# Fitting a nanobody to a helical face of ribonuclease VapC

A surface that mixes oily side chains with acidic ones poses a chemical problem: its partner must cover the former without stripping water from the latter and leaving their charges unpaired. The site studied here, on the bacterial ribonuclease VapC, was such a surface, with tryptophans and leucines beside glutamates and an aspartate. The binder was a 117-residue nanobody.

Target sequence: MTVLADTSVWIDHWQRGNPRLAQLLEGSAVVIHPFVLGEIALGHVTARAEVLADLATLESPRVAEHDEVLALIERRRLWGRGIGWVDAHLLASALLDRIRLWTLDARLARVARELGAAA

Starting nanobody: DVQLVESGGGVVQPGGSLRLSCVASGYTYLIKSTGWYRQAPGKEREKVAHISSDGNTNYADSAKGRFTISRDESKNTVYLQMNSLRPEDTAAYYCRANLYFDTKPYWGQGTLVTVSS

Co-folded model of the target and the binder:
Amino acid sequence: MTVLADTSVWIDHWQRGNPRLAQLLEGSAVVIHPFVLGEIALGHVTARAEVLADLATLESPRVAEHDEVLALIERRRLWGRGIGWVDAHLLASALLDRIRLWTLDARLARVARELGAAA
Amino acid sequence: DVQLVESGGGVVQPGGSLRLSCVASGYTYLIKSTGWYRQAPGKEREKVAHISSDGNTNYADSAKGRFTISRDESKNTVYLQMNSLRPEDTAAYYCRANLYFDTKPYWGQGTLVTVSS
Repeated sequence: MTVLADTSVWIDHWQRGNPRLAQLLEGSAVVIHPFVLGEIALGHVTARAEVLADLATLESPRVAEHDEVLALIERRRLWGRGIGWVDAHLLASALLDRIRLWTLDARLARVARELGAAA
Repeated sequence: DVQLVESGGGVVQPGGSLRLSCVASGYTYLIKSTGWYRQAPGKEREKVAHISSDGNTNYADSAKGRFTISRDESKNTVYLQMNSLRPEDTAAYYCRANLYFDTKPYWGQGTLVTVSS
């Protein structure tokens, strides 16, 4: 099962360890969205150069076009749900590539379940 | 997580040899590199030897020519062969691993090496 892990999952892994993420990584079942990589790059990350190099080896899903994400928001009524623009992009990529979005954010997880894209 | 267990320490006379073992368990395919460190009483912990997943090794100057780091992937074990031991090699020896996609190193509990007559 291929999983798109969002920023919250990666932060959890680095703070507390995440056995599920480690298992999926061993099985080459994790993809990283370019926007998640961007969020991580803006944050404070220990061993930054090594971590970013590791993440760059992961496959990425397709990135939806701007207008495709806007269309998704309108058709599925995603506005006012407490999710952000990056979250909407993650949902769009998950749907395009038929992969599952994994997030520790309850609001994003609920939306992902409603769309049939939850991990 | 990864767990590291060291063994093989003990008391040996100057000029003697010991072989330390570090057995890894858990997500061992994520191990990027493994190293041996030591800490003598009242001193800071220092690197002794290092081996990366591609097999490249490096050594502290104090260890070159006397110590050899090696790996047995079938046993998830990294070894430190210590020859021509000197009293100044007396220390607690620790195994350290770095993992891919992780920001922190993992340490074993250590094994004590005493070189004395």

All structures and outcomes below came from computation, and none from measurement. Residues are numbered sequentially along each chain, not by an antibody scheme. The nanobody met the site through its CDR1 and CDR3 loops. Every mutation was in the nanobody, and each design was compared with its parent, the best design up to that point.

## 1. Y29K

Y29 in CDR1 lay against target E26 and shared a backbone hydrogen bond with it. With lysine there, predicted binding was improved, and Y29K was carried forward. Both contacts persisted. A positive charge plausibly suited the acidic neighbor, although no salt bridge appeared.

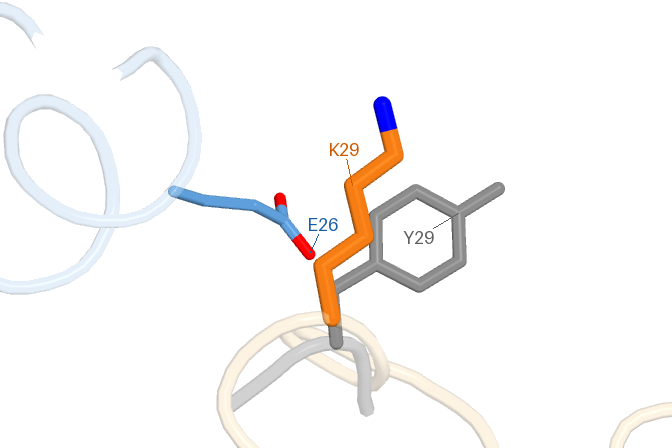
Y29K beside target E26, with the old side chain gray, the new one orange and target residues blue. Each close-up shows one of several predicted models, with close polar atoms joined by dashes; the text goes by what most predictions agree on, which may be fewer bonds.

## 2. F101N and D102L

In CDR3, F101 nestled among target W10, L25, D54, L55 and L58, with backbone hydrogen bonds to H13, W14 and D54. D102 only grazed target H13, W14 and V51. Predicted binding was greatly reduced, and no reliable complex emerged. A small amide seemed a poor fit for F101's oily pocket, but the two effects could not be separated.

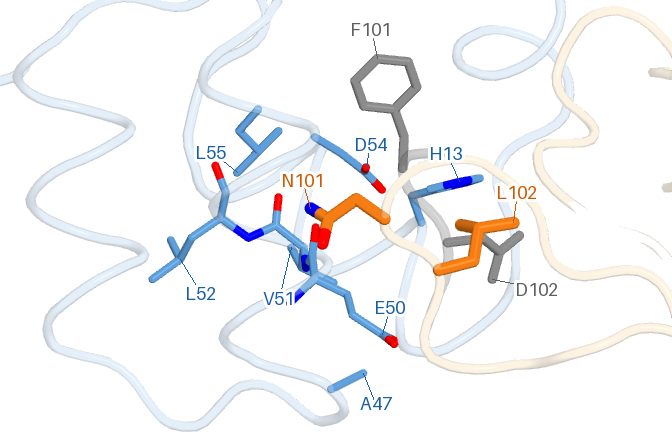
F101N and D102L on the parent's pose, near target H13, V51, D54 and L55.

## 3. L30R and F101M

L30 rested on target A22, L25 and E26, while F101 occupied its pocket. The pair reduced predicted binding. R30 still reached A22 and L25, and M101 kept the pocket contacts but lost the backbone bond to H13. Binder D102 gained a bond to H13, whereas T28 lost one to target E26 and Y100 left target D54. Both flexible replacements may have fitted less snugly.

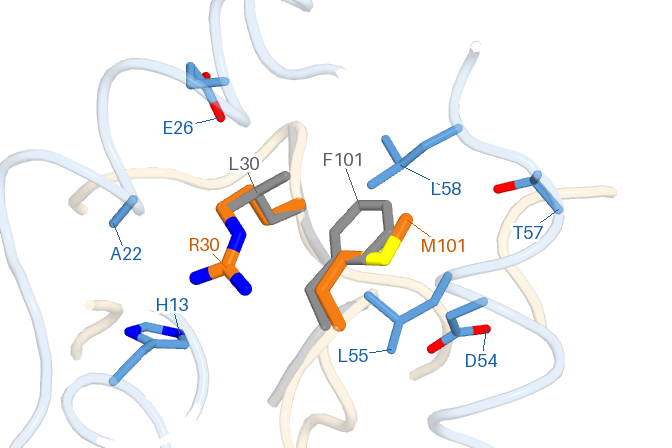
L30R and F101M with target H13, A22, E26, D54 and L58.

## 4. L30G

Glycine removed the side chain that covered target A22, L25 and E26. Predicted binding was sharply reduced. G30 made no lasting contact, binder Y27 slipped off target A22 and Q23, and T28 lost its backbone bond to E26. The leucine apparently held its neighbors in place as well as covering a nonpolar patch.

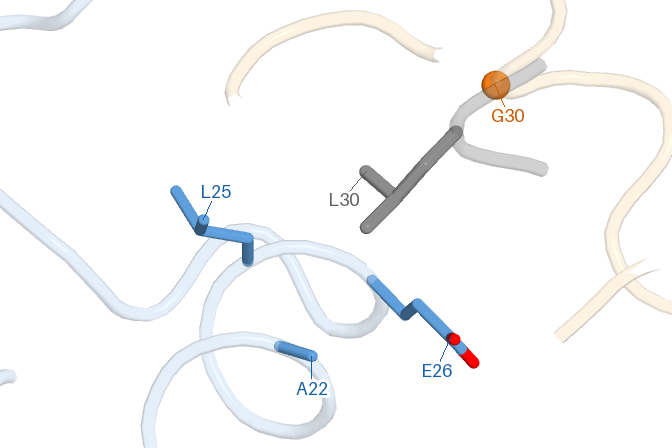
L30G opposite target A22, L25 and E26.

## 5. G26A and Y27F

Binder G26 just brushed target E26. Y27 lay along target A22, Q23 and E26 and hydrogen-bonded to the P19 backbone. Predicted binding was essentially unchanged, so the parent stayed. A26 had no steady partner, and F27 rested on P19, A22 and Q23 without the hydrogen bond, suggesting that the hydroxyl was dispensable.

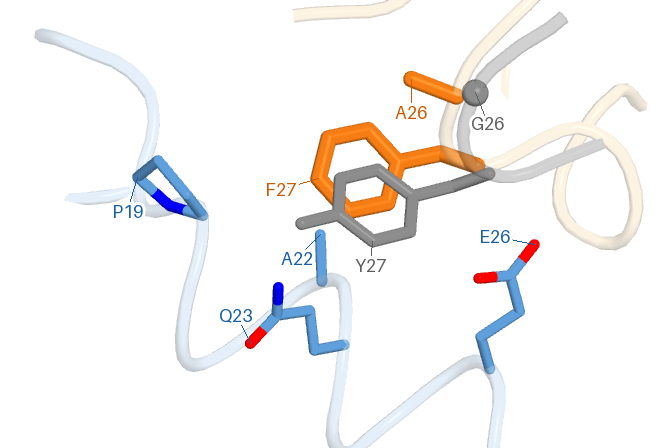
G26A and Y27F with target P19, A22, Q23 and E26.

## 6. K29R and Y100R

K29 contacted target E26, and Y100 leaned on target D54. The two arginines left predicted binding about the same and were not retained. R29 reproduced the lysine's contacts, while R100 traded D54 for a hydrogen bond to target T57. Neither formed a salt bridge, which may explain the lack of gain.

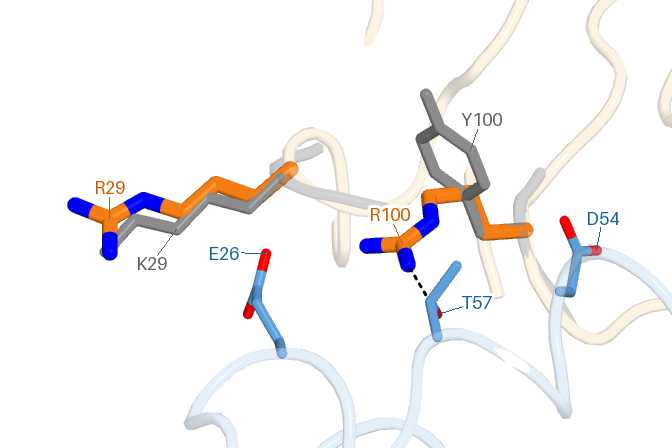
K29R and Y100R near target E26, D54 and T57.

## 7. Y27F and L30T

Y27 bonded to target P19, and both it and L30 touched target A22 and E26. Here predicted binding was reduced. F27 lacked the hydrogen bond, and T30 met L25 and E26 but no longer A22. Since design 5 had tolerated Y27F, the short, polar threonine was the likelier cause.

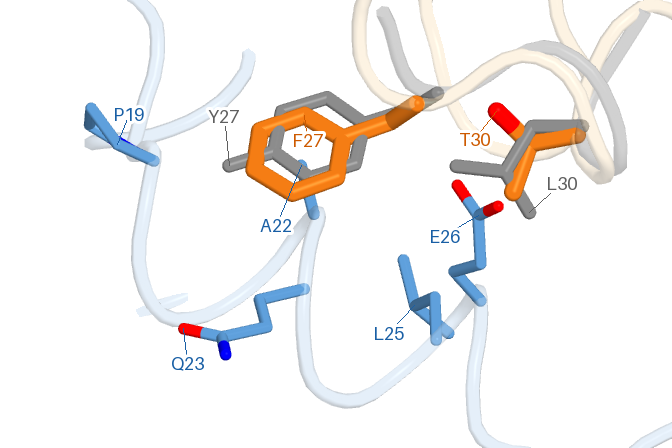
Y27F and L30T facing target P19, A22, L25 and E26.

## 8. Y27F and L30F

Phenylalanines replaced both Y27 and L30, which shared the target surface around A22 and E26. The result was greatly reduced predicted binding, with no dependable pose. A rigid ring may have been too bulky at position 30, where oiliness alone did not seem to suffice.

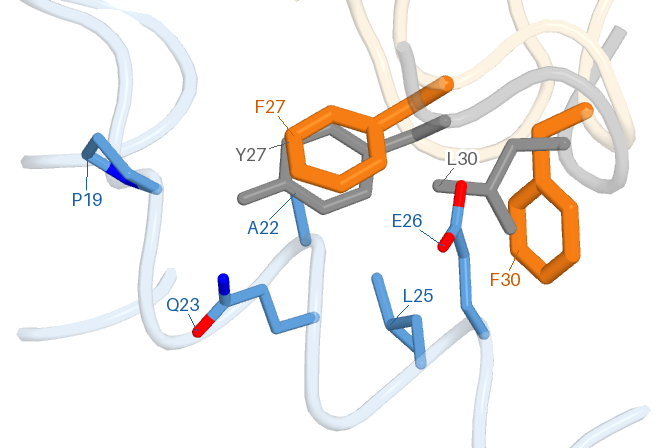
Y27F and L30F with target A22, Q23, L25 and E26.

## 9. F101S and T103E

F101 filled the pocket lined by target W10 and three leucines, and T103 touched target W14 and T46. Predicted binding was severely reduced, and the nanobody could not be placed with confidence. Serine probably left the pocket empty, and glutamate may also have been unwelcome on an acidic face.

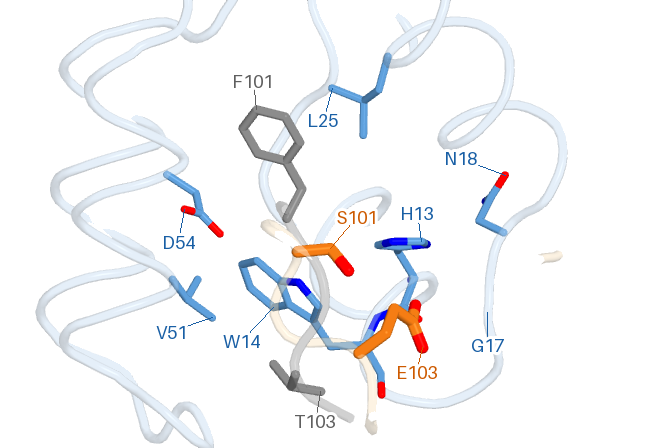
F101S and T103E on the parent's pose, near target W14, L25, V51 and D54.

## 10. F101V

Valine alone replaced the ring that contacted target W10, L25, D54, L55 and L58. This greatly reduced predicted binding and left the pose unresolved. The single mutation showed how much depended on F101: valine, though nonpolar, was presumably too short to span the pocket.

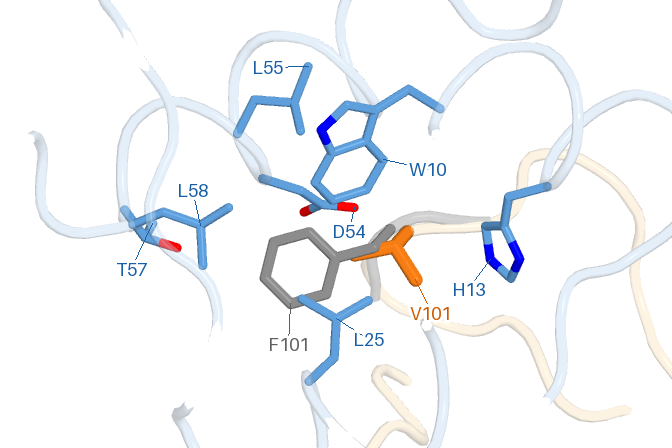
F101V on the parent's pose, among target W10, L25, L55 and L58.

## 11. N56T and D102S

N56 in CDR2 had no regular target contact, and D102 skimmed target H13, W14 and V51. Predicted binding was heavily reduced, with no credible complex. Such sparse contacts did not explain the loss.

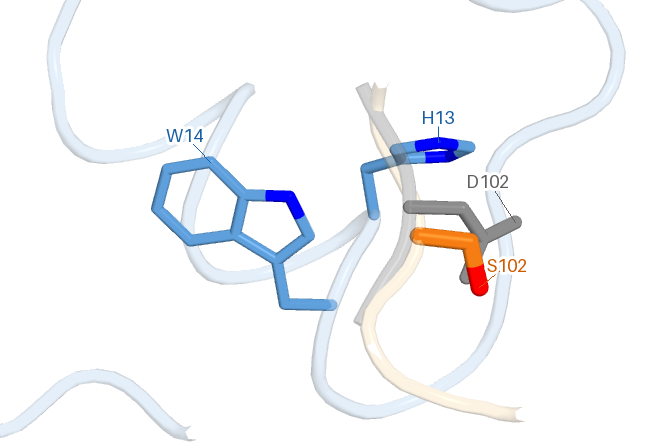
D102S on the parent's pose, beside target H13 and W14.

## 12. L30N and F101Y

L30 and F101 both touched target L25, from CDR1 and CDR3 respectively. Together the mutations greatly reduced predicted binding, and no clear pose resulted. Each brought a polar group to a largely nonpolar surface, perhaps without a partner to replace lost water; either could have been responsible.

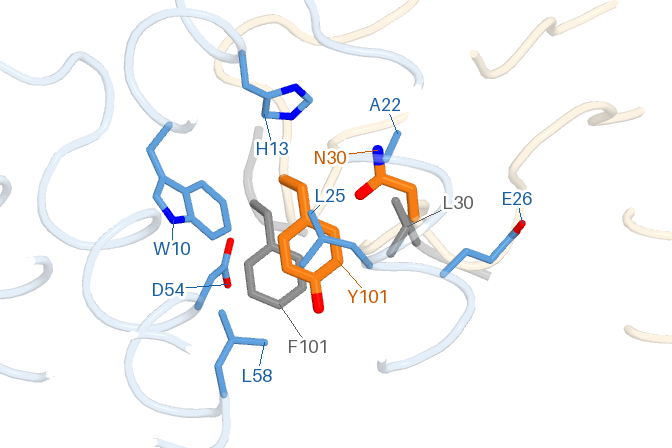
L30N and F101Y on the parent's pose, near target W10, A22, L25 and L58.

## 13. L30K and T103F

L30 covered target A22, L25 and E26, while T103 sat against target W14 and T46. Predicted binding was much reduced, and the arrangement of the complex was uncertain. Lysine may have put charge where leucine's branched tip fitted, or the new ring may have crowded CDR3.

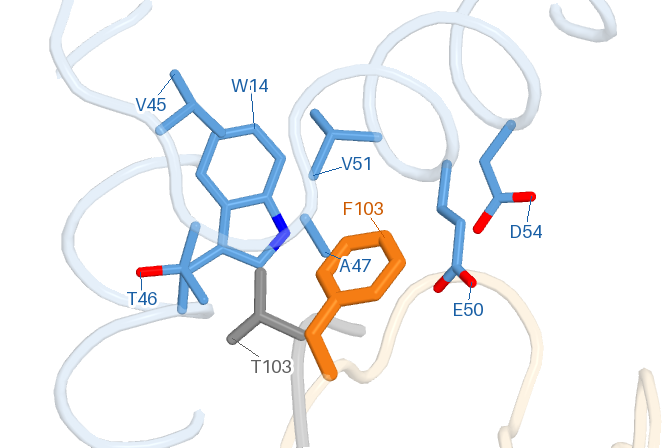
T103F with target W14, T46, E50 and V51.

## 14. Y100R and D102F

Y100 rested on target D54, and D102 made glancing contact with target H13, W14 and V51. Predicted binding was improved, and both mutations entered the parent. F102 lay against target H13 and A22, while R100 scarcely reached D54 and T57; binder Y27 lost contact with Q23 and E26. Replacing an acid with a ring probably helped, given that Y100R brought no gain in design 6, though D102F was never tested alone.

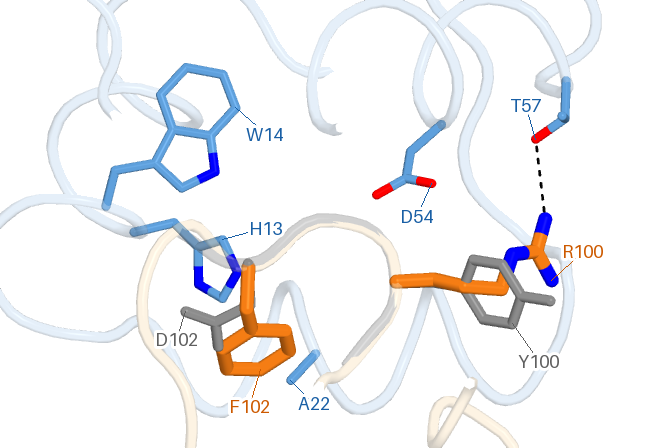
Y100R and D102F near target H13, A22, D54 and T57.

## 15. R100H and T103M

R100 lightly touched target D54 and T57, and T103 met target W14 and T46. This combination reduced predicted binding. H100 hydrogen-bonded to D54, and M103 contacted W14 and V51. However, binder K32 lost its salt bridge to D54 and F101 lost target L55, so the new contacts may have displaced more valuable ones.

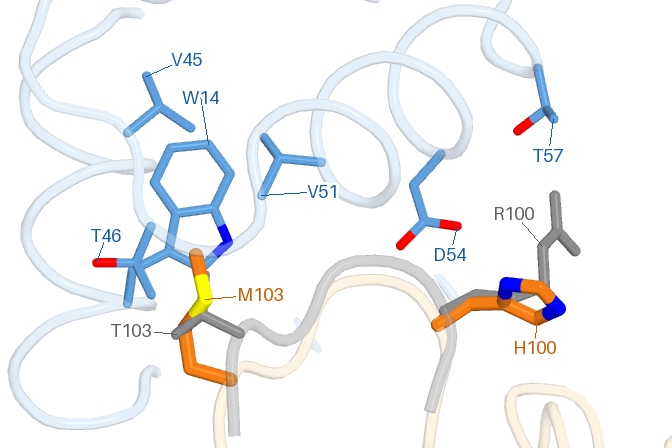
R100H and T103M with target W14, T46, V51 and D54.

## 16. G26S and F102M

Binder G26 had no persistent contact in this parent, whereas F102 touched target H13 and A22. Predicted binding was reduced. S26 found no partner, and M102 kept only H13, suggesting that a broad ring bridged the two target residues better than a thin chain.

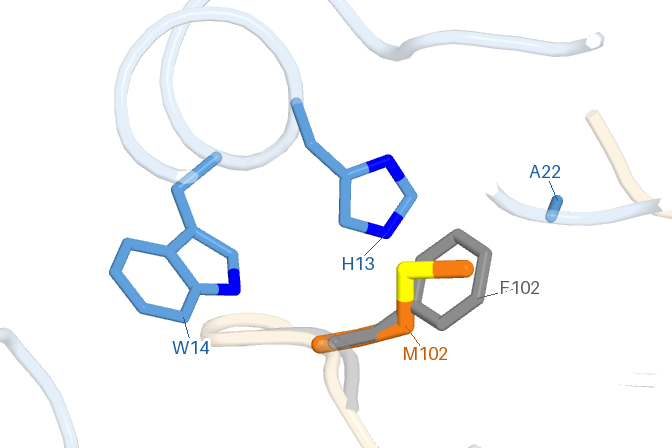
F102M beside target H13, W14 and A22.

## 17. Y27W and K104W

Y27 bonded to the target P19 backbone and touched A22; K104 made no sustained contact. With two tryptophans, predicted binding was improved, and both were kept. W27 gave up the hydrogen bond but spread over target P19, A22 and E26, while W104 lay on target H13, W14 and G17. The large rings likely buried more surface at the edges of the site, though their separate contributions were unknown.

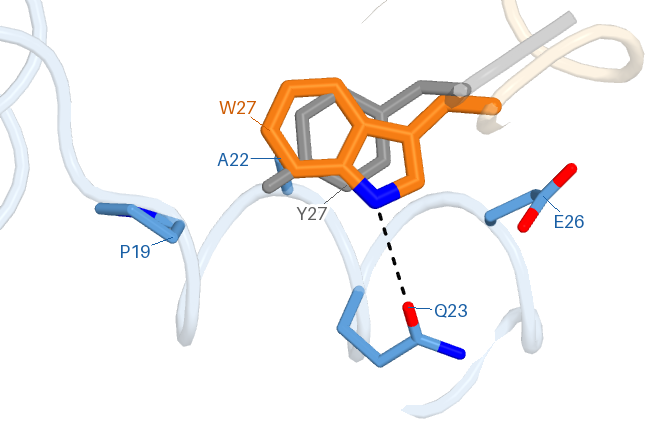
Y27W against target P19, A22, Q23 and E26.

## 18. L30R and F101H

L30 lay on the patch around target A22 and L25, and F101 sat in the adjoining pocket. Predicted binding was greatly reduced, without a trustworthy pose. L30R had cost less alongside methionine in design 3, hinting that polar histidine suited the pocket poorly, although the parents differed.

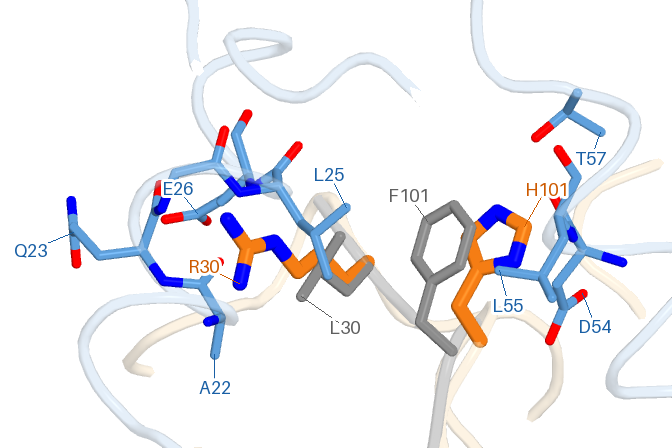
L30R and F101H on the parent's pose, near target A22, L25, D54 and L55.

## What this target asks of a binder

Design 17 was the best overall, carrying Y27W, Y29K, Y100R, D102F and K104W. Its predicted binding was greatly improved over the start, and its interface was modelled with confidence.

Final nanobody: DVQLVESGGGVVQPGGSLRLSCVASGWTKLIKSTGWYRQAPGKEREKVAHISSDGNTNYADSAKGRFTISRDESKNTVYLQMNSLRPEDTAAYYCRANLRFFTWPYWGQGTLVTVSS

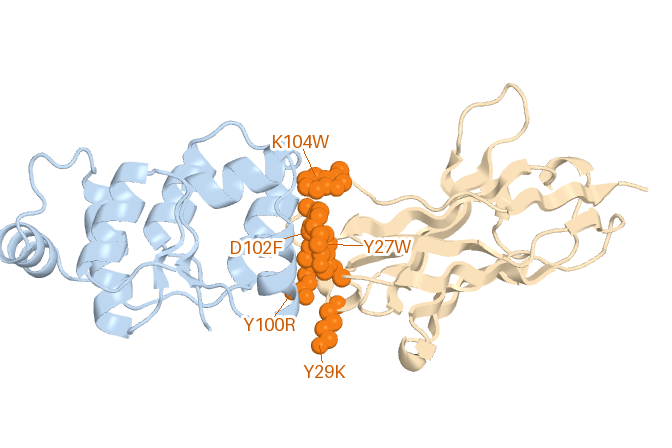
The final complex, with the target pale blue, the binder pale orange and side chains that differ from the start as orange spheres.

The predictions favored two nonpolar anchors: binder F101 in the pocket of target W10, L25, L55 and L58, and binder L30 on target A22 and L25. Every design that altered either fared worse. Around them, they favored aromatic side chains at binder positions 27, 102 and 104, covering target P19, A22, H13 and W14, though each arrived in a paired change.

Near the acids, the favored design had K29 beside target E26 and the original K32 forming salt bridges with target E50 and D54. Arginine at binder position 100 was compatible but had no demonstrated benefit of its own, and no design replacing T103 fared as well as its parent. The predictions argued against shrinking, enlarging or adding polarity to the anchors, and against gaining a peripheral hydrogen bond at the expense of central contacts.